Biochemist: The target is a bacterial adenylate cyclase, an enzyme that makes cyclic AMP from ATP. The sequence may cover only one domain of it. The binder is a 67-residue minibinder.

Target sequence: MAQEIERKFLVDLEKLQLPEQGLTICQGYIPTADKTAVRVRIMGNKAFLTLKGENRGAVRTEFEYEIPTDDARQMLAELCKGPVVDKIRYLITHKAHLWELDIFSGDNQGLVVAEVELDNEDEQLDLPMWITDEVTHDPRYFNSNLLSHPFKNW

Starting binder sequence: MEENFSPKQRRRLKKLRKKAKRGSIDEEFIKEAAQLFYEILYSNDSKEVRREVVRVFREDGFLELIN

Computed backbone of the complex, before any changes:
Amino acid sequence: MAQEIERKFLVDLEKLQLPEQGLTICQGYIPTADKTAVRVRIMGNKAFLTLKGENRGAVRTEFEYEIPTDDARQMLAELCKGPVVDKIRYLITHKAHLWELDIFSGDNQGLVVAEVELDNEDEQLDLPMWITDEVTHDPRYFNSNLLSHPFKNW
Amino acid sequence: MEENFSPKQRRRLKKLRKKAKRGSIDEEFIKEAAQLFYEILYSNDSKEVRREVVRVFREDGFLELIN
Repeated sequence: MAQEIERKFLVDLEKLQLPEQGLTICQGYIPTADKTAVRVRIMGNKAFLTLKGENRGAVRTEFEYEIPTDDARQMLAELCKGPVVDKIRYLITHKAHLWELDIFSGDNQGLVVAEVELDNEDEQLDLPMWITDEVTHDPRYFNSNLLSHPFKNW
Repeated sequence: MEENFSPKQRRRLKKLRKKAKRGSIDEEFIKEAAQLFYEILYSNDSKEVRREVVRVFREDGFLELIN
């Protein structure tokens, strides 16, 4: 089983010229009775319904369906029970790695983070000049914590 | 292999691989490779798809070219 390894960092936007196009993301979660995750996400002009089962060994059940954007808006407004996350995601390649840079708005306005997925823990990573502190293990920046304790309340 | 790519995307990738094998790596090649790479990324929000396209393009030596 391949390991899924991500590192998360803060960003100095003064050292980075953002691409002209970013991908707008608005997402929320529909509650379930167990650990099944049901996510509604509007991404640019498309919308998706994603169902993820509990991690059990090497296999995780996942389904993703493109859905009408108007349905997604109604699901977000009426069926999602937690906070809605709003952000713009920029996809930036740097020396054979894909970086995902998220600039948050709404309840998390002011938060800018970048993530990179690695093939293994020992992989050498050339950090772009716009990367600052690593926050991979800082619980405040976990997606789960940002849902319950958004950046504006830090 | 490449299960998350559409048949059209697979054909485009096959053409790029043929061009690279012949040594035809020019500006048009780089543009076509970048277009395909980002098209796949933006057409699906799955981490599995993102890992697959990054892995495939890195293994082909294309990812370094589209920086």

What does the site look like?

Structural biologist: It is mostly strands with a few loops. Greasy patches at Leu23, Met43, Phe48, Leu91 and Leu98 lie among charged residues: Glu4, Glu62, Glu64, Glu100 and Glu117 are acidic, while Lys46, Lys52 and Arg89 are basic. Structures and outcomes alike are computed by a prediction model, not measured at the bench, so whether any design really binds is unknown.

Biochemist: The starting design is the first parent. Round one is Tyr42 to Leu, on the binder's second helix. What happens?

Structural biologist: The modelled interface is essentially unchanged, so the parent stays. Neither version settles into a trustworthy pose, so no contacts can explain the result. The edit trades an aromatic ring with a hydroxyl for a purely greasy side chain.

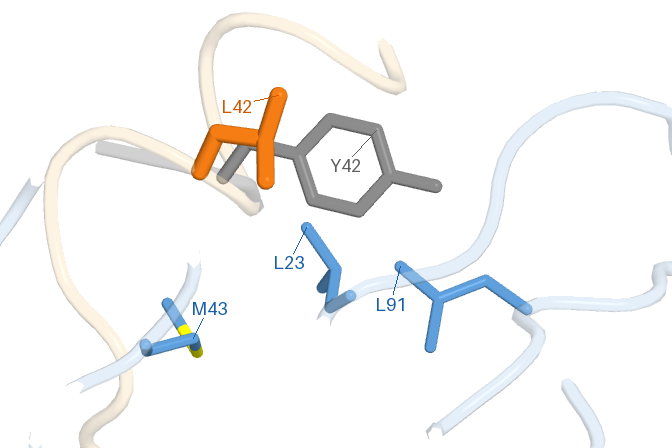
Binder Tyr42 to Leu, with the old side chain gray, the new one orange and target residues Leu23, Met43 and Leu91 blue. Here and below, any dashes link polar atoms that lie close in one sampled model; only those that persist from model to model count as bonds in the text.

Biochemist: The next round pairs two edits near the binder's C-terminus: Leu63 to His, on the fourth helix, and Asn67 to Met, at the very last residue.

Structural biologist: A predicted loss, and the parent stays. The pair cannot be separated here, and without a reliable pose before or after, the contacts don't say which edit matters.

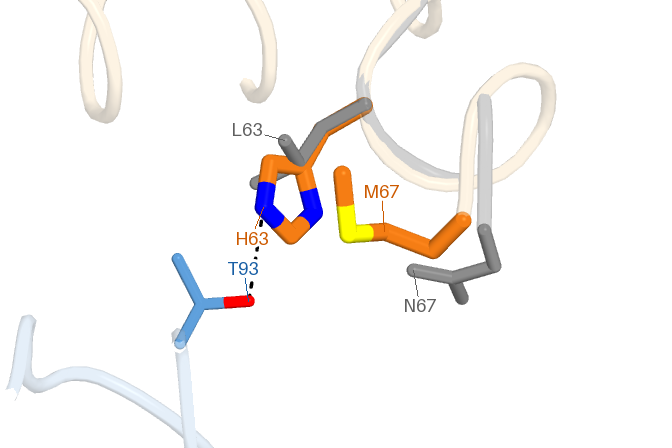
Binder Leu63 to His and Asn67 to Met, with the old binder laid onto the new pose, near target Thr93.

Biochemist: Now position 63 by itself: Leu63 to Asn.

Structural biologist: The modelled interface deteriorates again, this time with only one edit to account for it. Asn is polar where Leu is greasy, which may be the problem, but the poses are still too uncertain to show what is lost. The parent is unchanged.

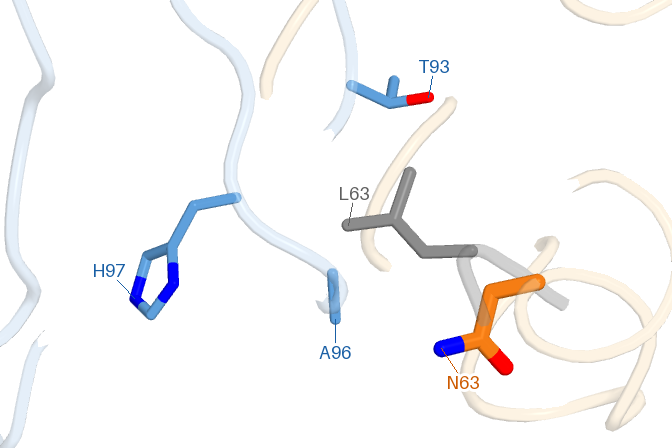
Binder Leu63 to Asn, near target Thr93, Ala96 and His97.

Biochemist: And the last residue by itself, Asn67 to Ser?

Structural biologist: This brings a predicted gain, and Ser67 is carried forward. Asn67 has no dependable contacts to read, whereas Ser67 is modelled against the target's Thr93. A smaller polar side chain perhaps fits more easily there.

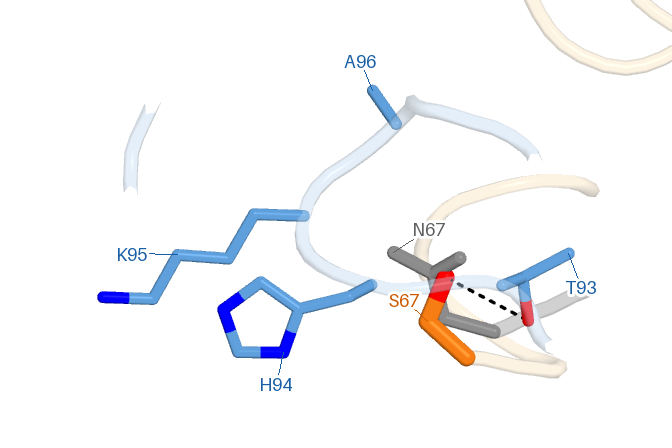
Binder Asn67 to Ser, near target Thr93, His94, Lys95 and Ala96.

Biochemist: With Ser67 in the parent, the third helix gets Arg51 to Lys.

Structural biologist: No real change is predicted, and Arg51 stays. Arg51 forms a salt bridge with the target's Glu117, and Lys51 forms one too, while also resting against it. Keeping the positive charge probably explains the tie. Small shifts elsewhere, such as Leu63 losing its contact with Thr93, don't alter the ranking.

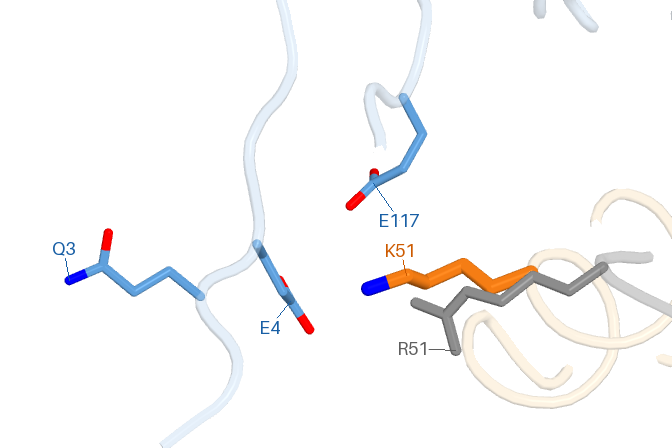
Binder Arg51 to Lys, near target Gln3, Glu4 and Glu117.

Biochemist: Next is Ser43 to Glu, at the end of the second helix.

Structural biologist: The modelled interface improves, and Glu43 joins the parent. Ser43 had a backbone hydrogen bond to the target's Lys46; Glu43 gives that up and makes only light contact with Met43 and Lys46. An acidic residue near a lysine is a plausible benefit, though no salt bridge is modelled. The neighboring binder residue Asp45 also moves, gaining a salt bridge with Arg89 and contact with Leu23, but losing Phe48 and coming close to the like-charged Glu100.

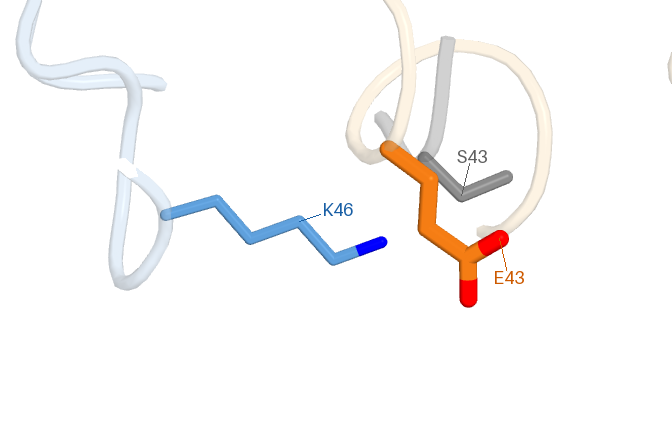
Binder Ser43 to Glu, near target Lys46.

Biochemist: Ser24 to Glu places the same kind of charge in a binder loop.

Structural biologist: The prediction barely moves, so Ser24 stays. Neither side chain has a lasting contact with the target, which is probably why the added charge has so little effect.

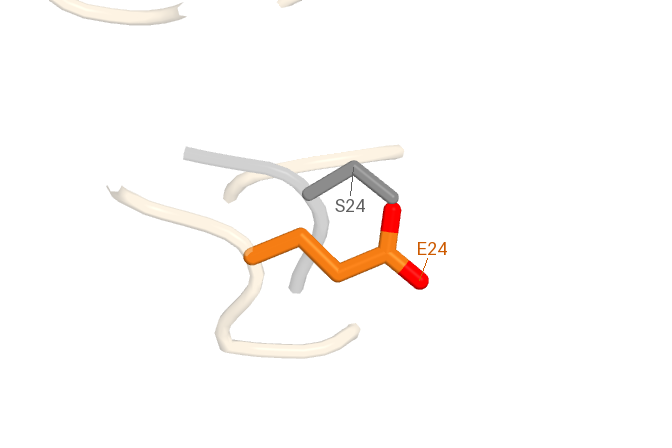
Binder Ser24 to Glu, with no target residue close enough to be drawn.

Biochemist: Two helix edits come together next: Tyr42 to Ile and Arg51 to Asn.

Structural biologist: A large predicted loss, so both original residues stay. In the parent, Tyr42's side chain hydrogen-bonds to the backbone of Gln21 and Leu91 and lies against Gly22, Leu23 and Leu91. Arg51 has salt bridges with Glu4 and Glu117. Ile cannot make the side-chain hydrogen bonds and Asn carries no charge, so either edit could contribute. The variant has no reliable pose, and the pair doesn't divide the blame.

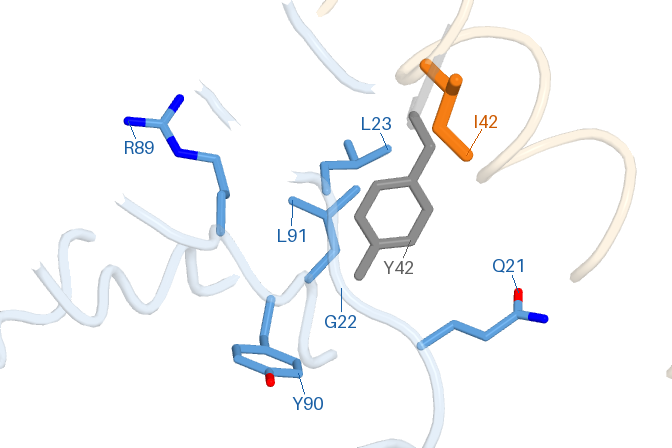
Binder Tyr42 to Ile, near target Gln21, Gly22, Leu23, Arg89, Tyr90 and Leu91.

Biochemist: Staying on the third helix, Arg50 to Tyr.

Structural biologist: The modelled interface deteriorates sharply, and Arg50 is kept. Arg50 forms a salt bridge with the target's Glu100 and packs along Leu98, despite sitting near the like-charged Arg89. Tyr is large enough to pack but has no positive charge for Glu100, a likely reason for the loss. The new pose is too uncertain to show more.

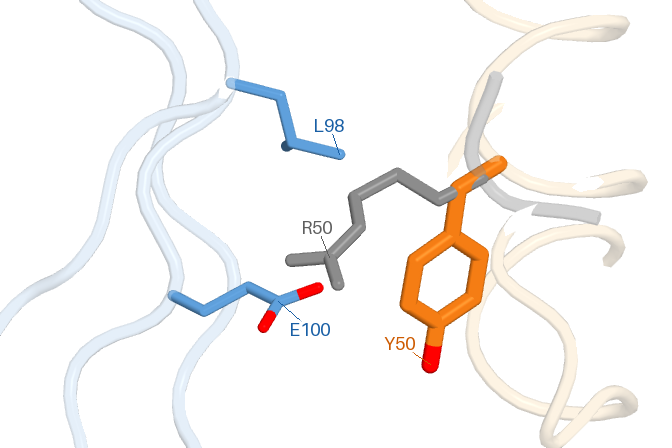
Binder Arg50 to Tyr, near target Leu98 and Glu100.

Biochemist: And Arg50 to Ala, which removes most of the side chain?

Structural biologist: Another large predicted loss. Ala50 has no lasting contact with the target, so the salt bridge to Glu100 and the packing on Leu98 both go. Tyr42 also loses its hydrogen bond to the Leu91 backbone and its contact with Gly22. Two quite different replacements now fail in the model, and both lack the positive charge. Arg50 remains in the parent.

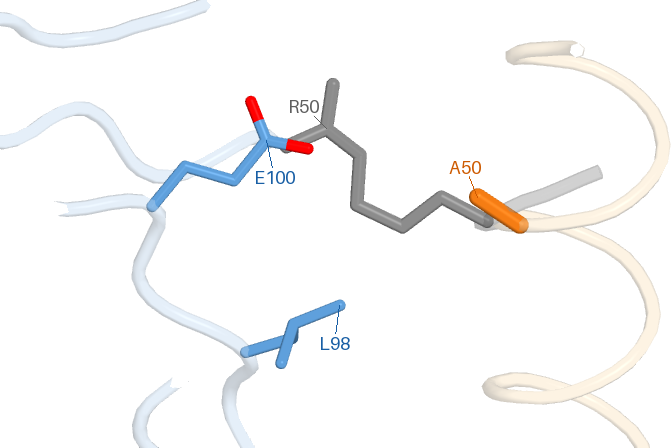
Binder Arg50 to Ala, near target Leu98 and Glu100.

Biochemist: The next pair is Tyr38 to Ile, on the second helix, and Leu63 to Gln, on the fourth.

Structural biologist: The predicted loss is large, and neither edit is kept. Tyr38 packs on Leu91 and Thr93, and its side chain hydrogen-bonds to Thr93's side chain and backbone. Leu63 packs on Ala96. Ile lacks the hydroxyl, and Gln puts a polar group in a greasy spot, so both are plausible contributors. The pair doesn't separate them, and its pose is unreliable.

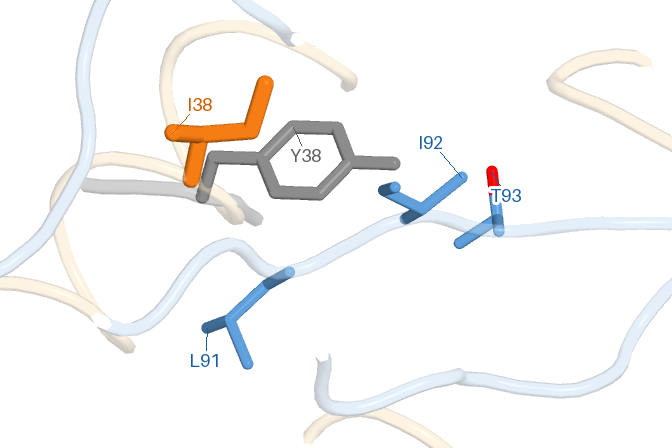
Binder Tyr38 to Ile, with the variant laid onto the earlier design's pose, near target Leu91, Ile92 and Thr93.

Biochemist: Then Asp45 to Pro, in the loop between the second and third helices, together with Val56 to Leu, on the third helix.

Structural biologist: A large predicted gain, and both edits enter the parent. Asp45 touches Leu23, Met43 and Arg89 and has a salt bridge with Arg89, but it sits close to the acidic Glu100. Pro45 gives up that salt bridge and rests on Leu23, Met43 and Phe48. Residue 56 has no lasting target contact in either form. The contacts therefore point toward Pro45, whose uncharged side chain suits a greasy patch, but no round tests it alone. Nearby, binder Asn44 gains a hydrogen bond to Lys46, and binder Ser46 now touches Phe48.

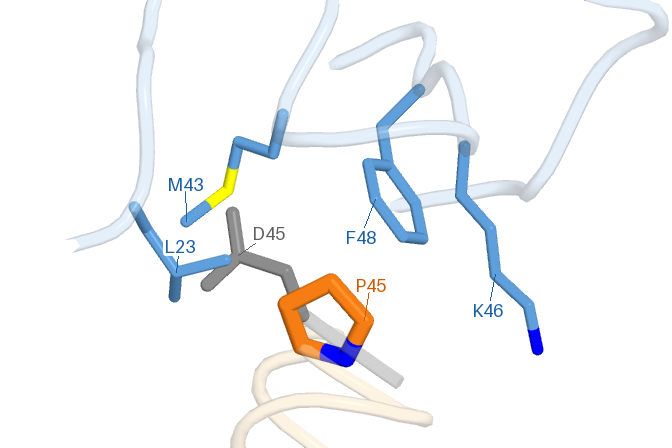
Binder Asp45 to Pro, with the old binder laid onto the new pose, near target Leu23, Met43, Lys46 and Phe48.

Biochemist: With Pro45 and Leu56 in place, the second helix gets Phe37 to Trp, a larger aromatic.

Structural biologist: The modelled interface deteriorates, so Phe37 stays. Phe37 packs on Thr93 and Leu98. Trp37 keeps Leu98 and exchanges the Thr93 packing for a hydrogen bond. Meanwhile Ile66 loses its backbone hydrogen bond to Thr93, and Ser67 its contact there. The extra bulk may disturb that neighborhood.

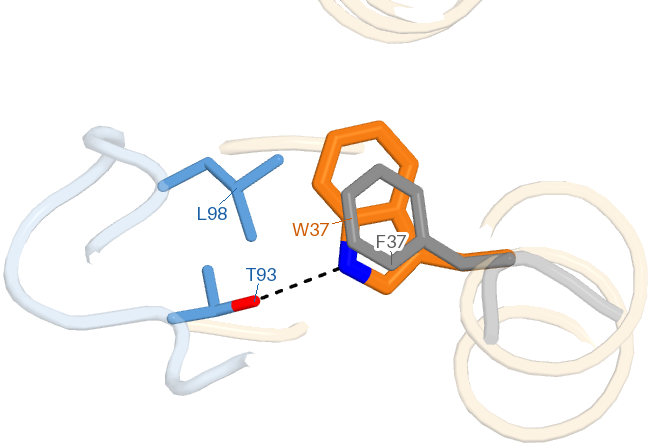
Binder Phe37 to Trp, near target Thr93 and Leu98.

Biochemist: Back to the last residue, with Ser67 to Ile.

Structural biologist: A predicted loss, so Ser67 holds its place. Its side chain hydrogen-bonds to the backbone of Lys95 and Ala96 and packs on Thr93 and His94. Ile67 cannot make those hydrogen bonds and only grazes Thr93, which probably accounts for much of the result. Farther away, Lys47 also loses its salt bridge with the target's Glu62.

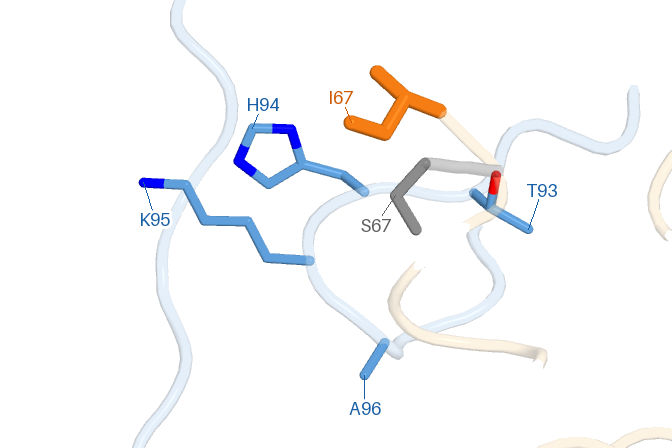
Binder Ser67 to Ile, near target Thr93, His94, Lys95 and Ala96.

Biochemist: Another pair: Asn4 to Phe, in a loop near the N-terminus, and Glu48 to Arg, on the third helix.

Structural biologist: The two designs are predicted to be about equal, and the parent stands. None of these side chains, old or new, has a lasting contact with the target, which fits the flat result. Asn44 does lose its hydrogen bond to Lys46, without a clear effect on the ranking.

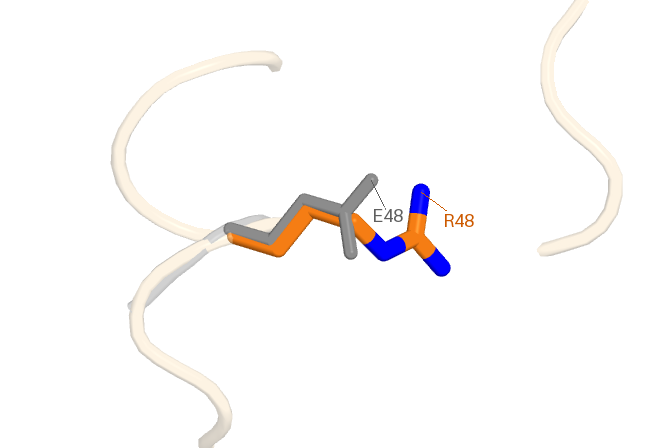
Binder Glu48 to Arg, with no target residue close enough to be drawn.

Biochemist: Position 42 returns as Tyr42 to Ser, alongside Glu64 to Phe on the fourth helix.

Structural biologist: The modelled interface is hit hard, and both original residues stay. Tyr42 still has its hydrogen bonds to the Gln21 and Leu91 backbone, and now packs on Gln21 as well as Gly22, Leu23 and Leu91. Ser keeps a hydroxyl but loses the aromatic bulk. Binder Glu64 makes only slight contact with Ala96, so Tyr42 has more to lose, though the pair leaves this unproven. The variant's pose is unreliable.

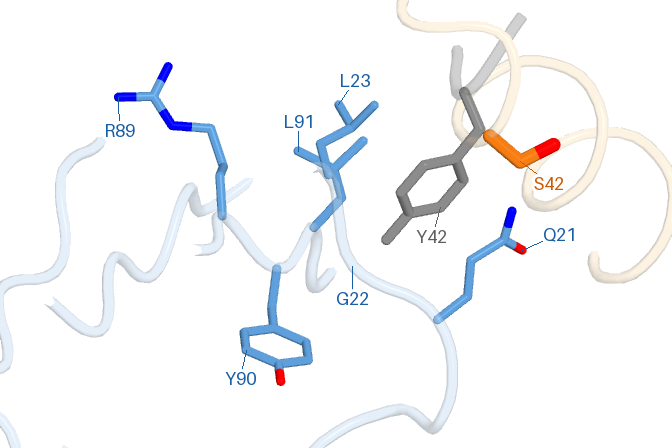
Binder Tyr42 to Ser, with the variant laid onto the earlier design's pose, near target Gln21, Gly22, Leu23, Arg89, Tyr90 and Leu91.

Biochemist: What about Ser46 to Phe, in the loop before the third helix, with Arg58 to Asn, at that helix's far end?

Structural biologist: It gives a predicted loss, and neither edit is adopted. Phe46 keeps the contact with the target's Phe48 and adds one with its Glu64. Asn58 keeps the side-chain hydrogen bond to the Ala96 backbone but loses Arg58's salt bridge with Asp119. That lost charge pairing is a reasonable suspect, but the edits were not tested apart. Ile66 and Ser67 each lose a hydrogen bond too.

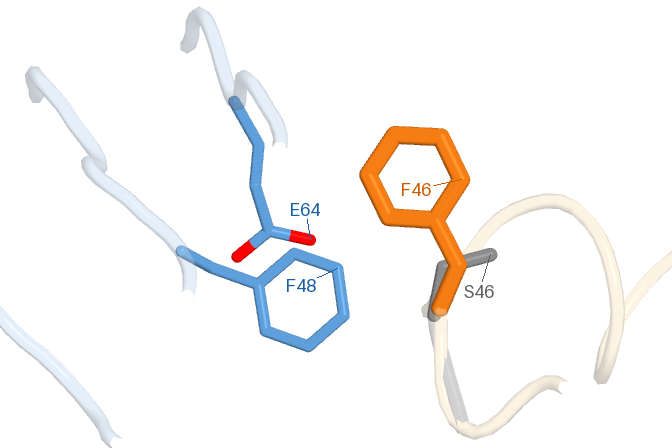
Binder Ser46 to Phe, near target Phe48 and Glu64.

Biochemist: So which design stands as the overall best?

Structural biologist: The parent carrying Glu43, Pro45, Leu56 and Ser67. It shows a large predicted gain over the start, and its modelled interface is now confident.

Final binder sequence: MEENFSPKQRRRLKKLRKKAKRGSIDEEFIKEAAQLFYEILYENPSKEVRREVVRLFREDGFLELIS

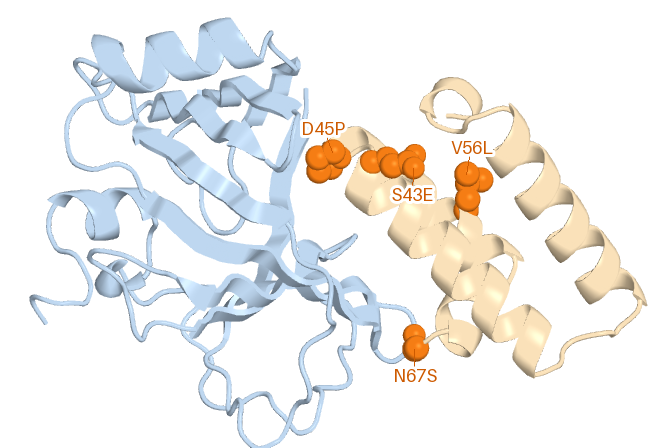
The whole final complex, with the target pale blue, the binder pale orange and the side chains that differ from the start shown as orange spheres.

Biochemist: What does this target want from a binder?

Structural biologist: The predictions favor a second helix that offers aromatic and greasy side chains to the Leu91, Thr93 and Leu98 region. Phe37 is preferred over Trp. Tyr38 and Tyr42 combine packing with hydrogen bonds, and replacing either is costly in the model, but only in pairs once contacts can be read. Tyr42 to Leu alone was neutral in the start, where no reliable pose existed.

The third helix supplies positive charge to the target's acidic residues. Arg50 has the clearest support, since Tyr and Ala each fail alone. At 51, Lys does as well as Arg, so charge seems to matter more than the exact side chain. Lys47, never varied, bridges Glu4 and Glu62, and Arg58 reaches Asp119.

In the loop between those helices, an uncharged Pro45 appears to suit Leu23, Met43 and Phe48, with the caveat that it arrived with Leu56. Glu43 is favored near Lys46, although its contacts are light.

At the C-terminal end, the model favors a greasy Leu63 against Thr93 and Ala96: Asn is worse alone, and His and Gln are worse in pairs. Position 67 prefers a small polar Ser, which beats Asn and Ile in single edits.

What to avoid, then, is removing positive charge opposite the acidic residues, putting polar groups at 63, or putting a bulky greasy residue at 67. Edits that never touch the target, such as Ser24 to Glu, are expected to change little.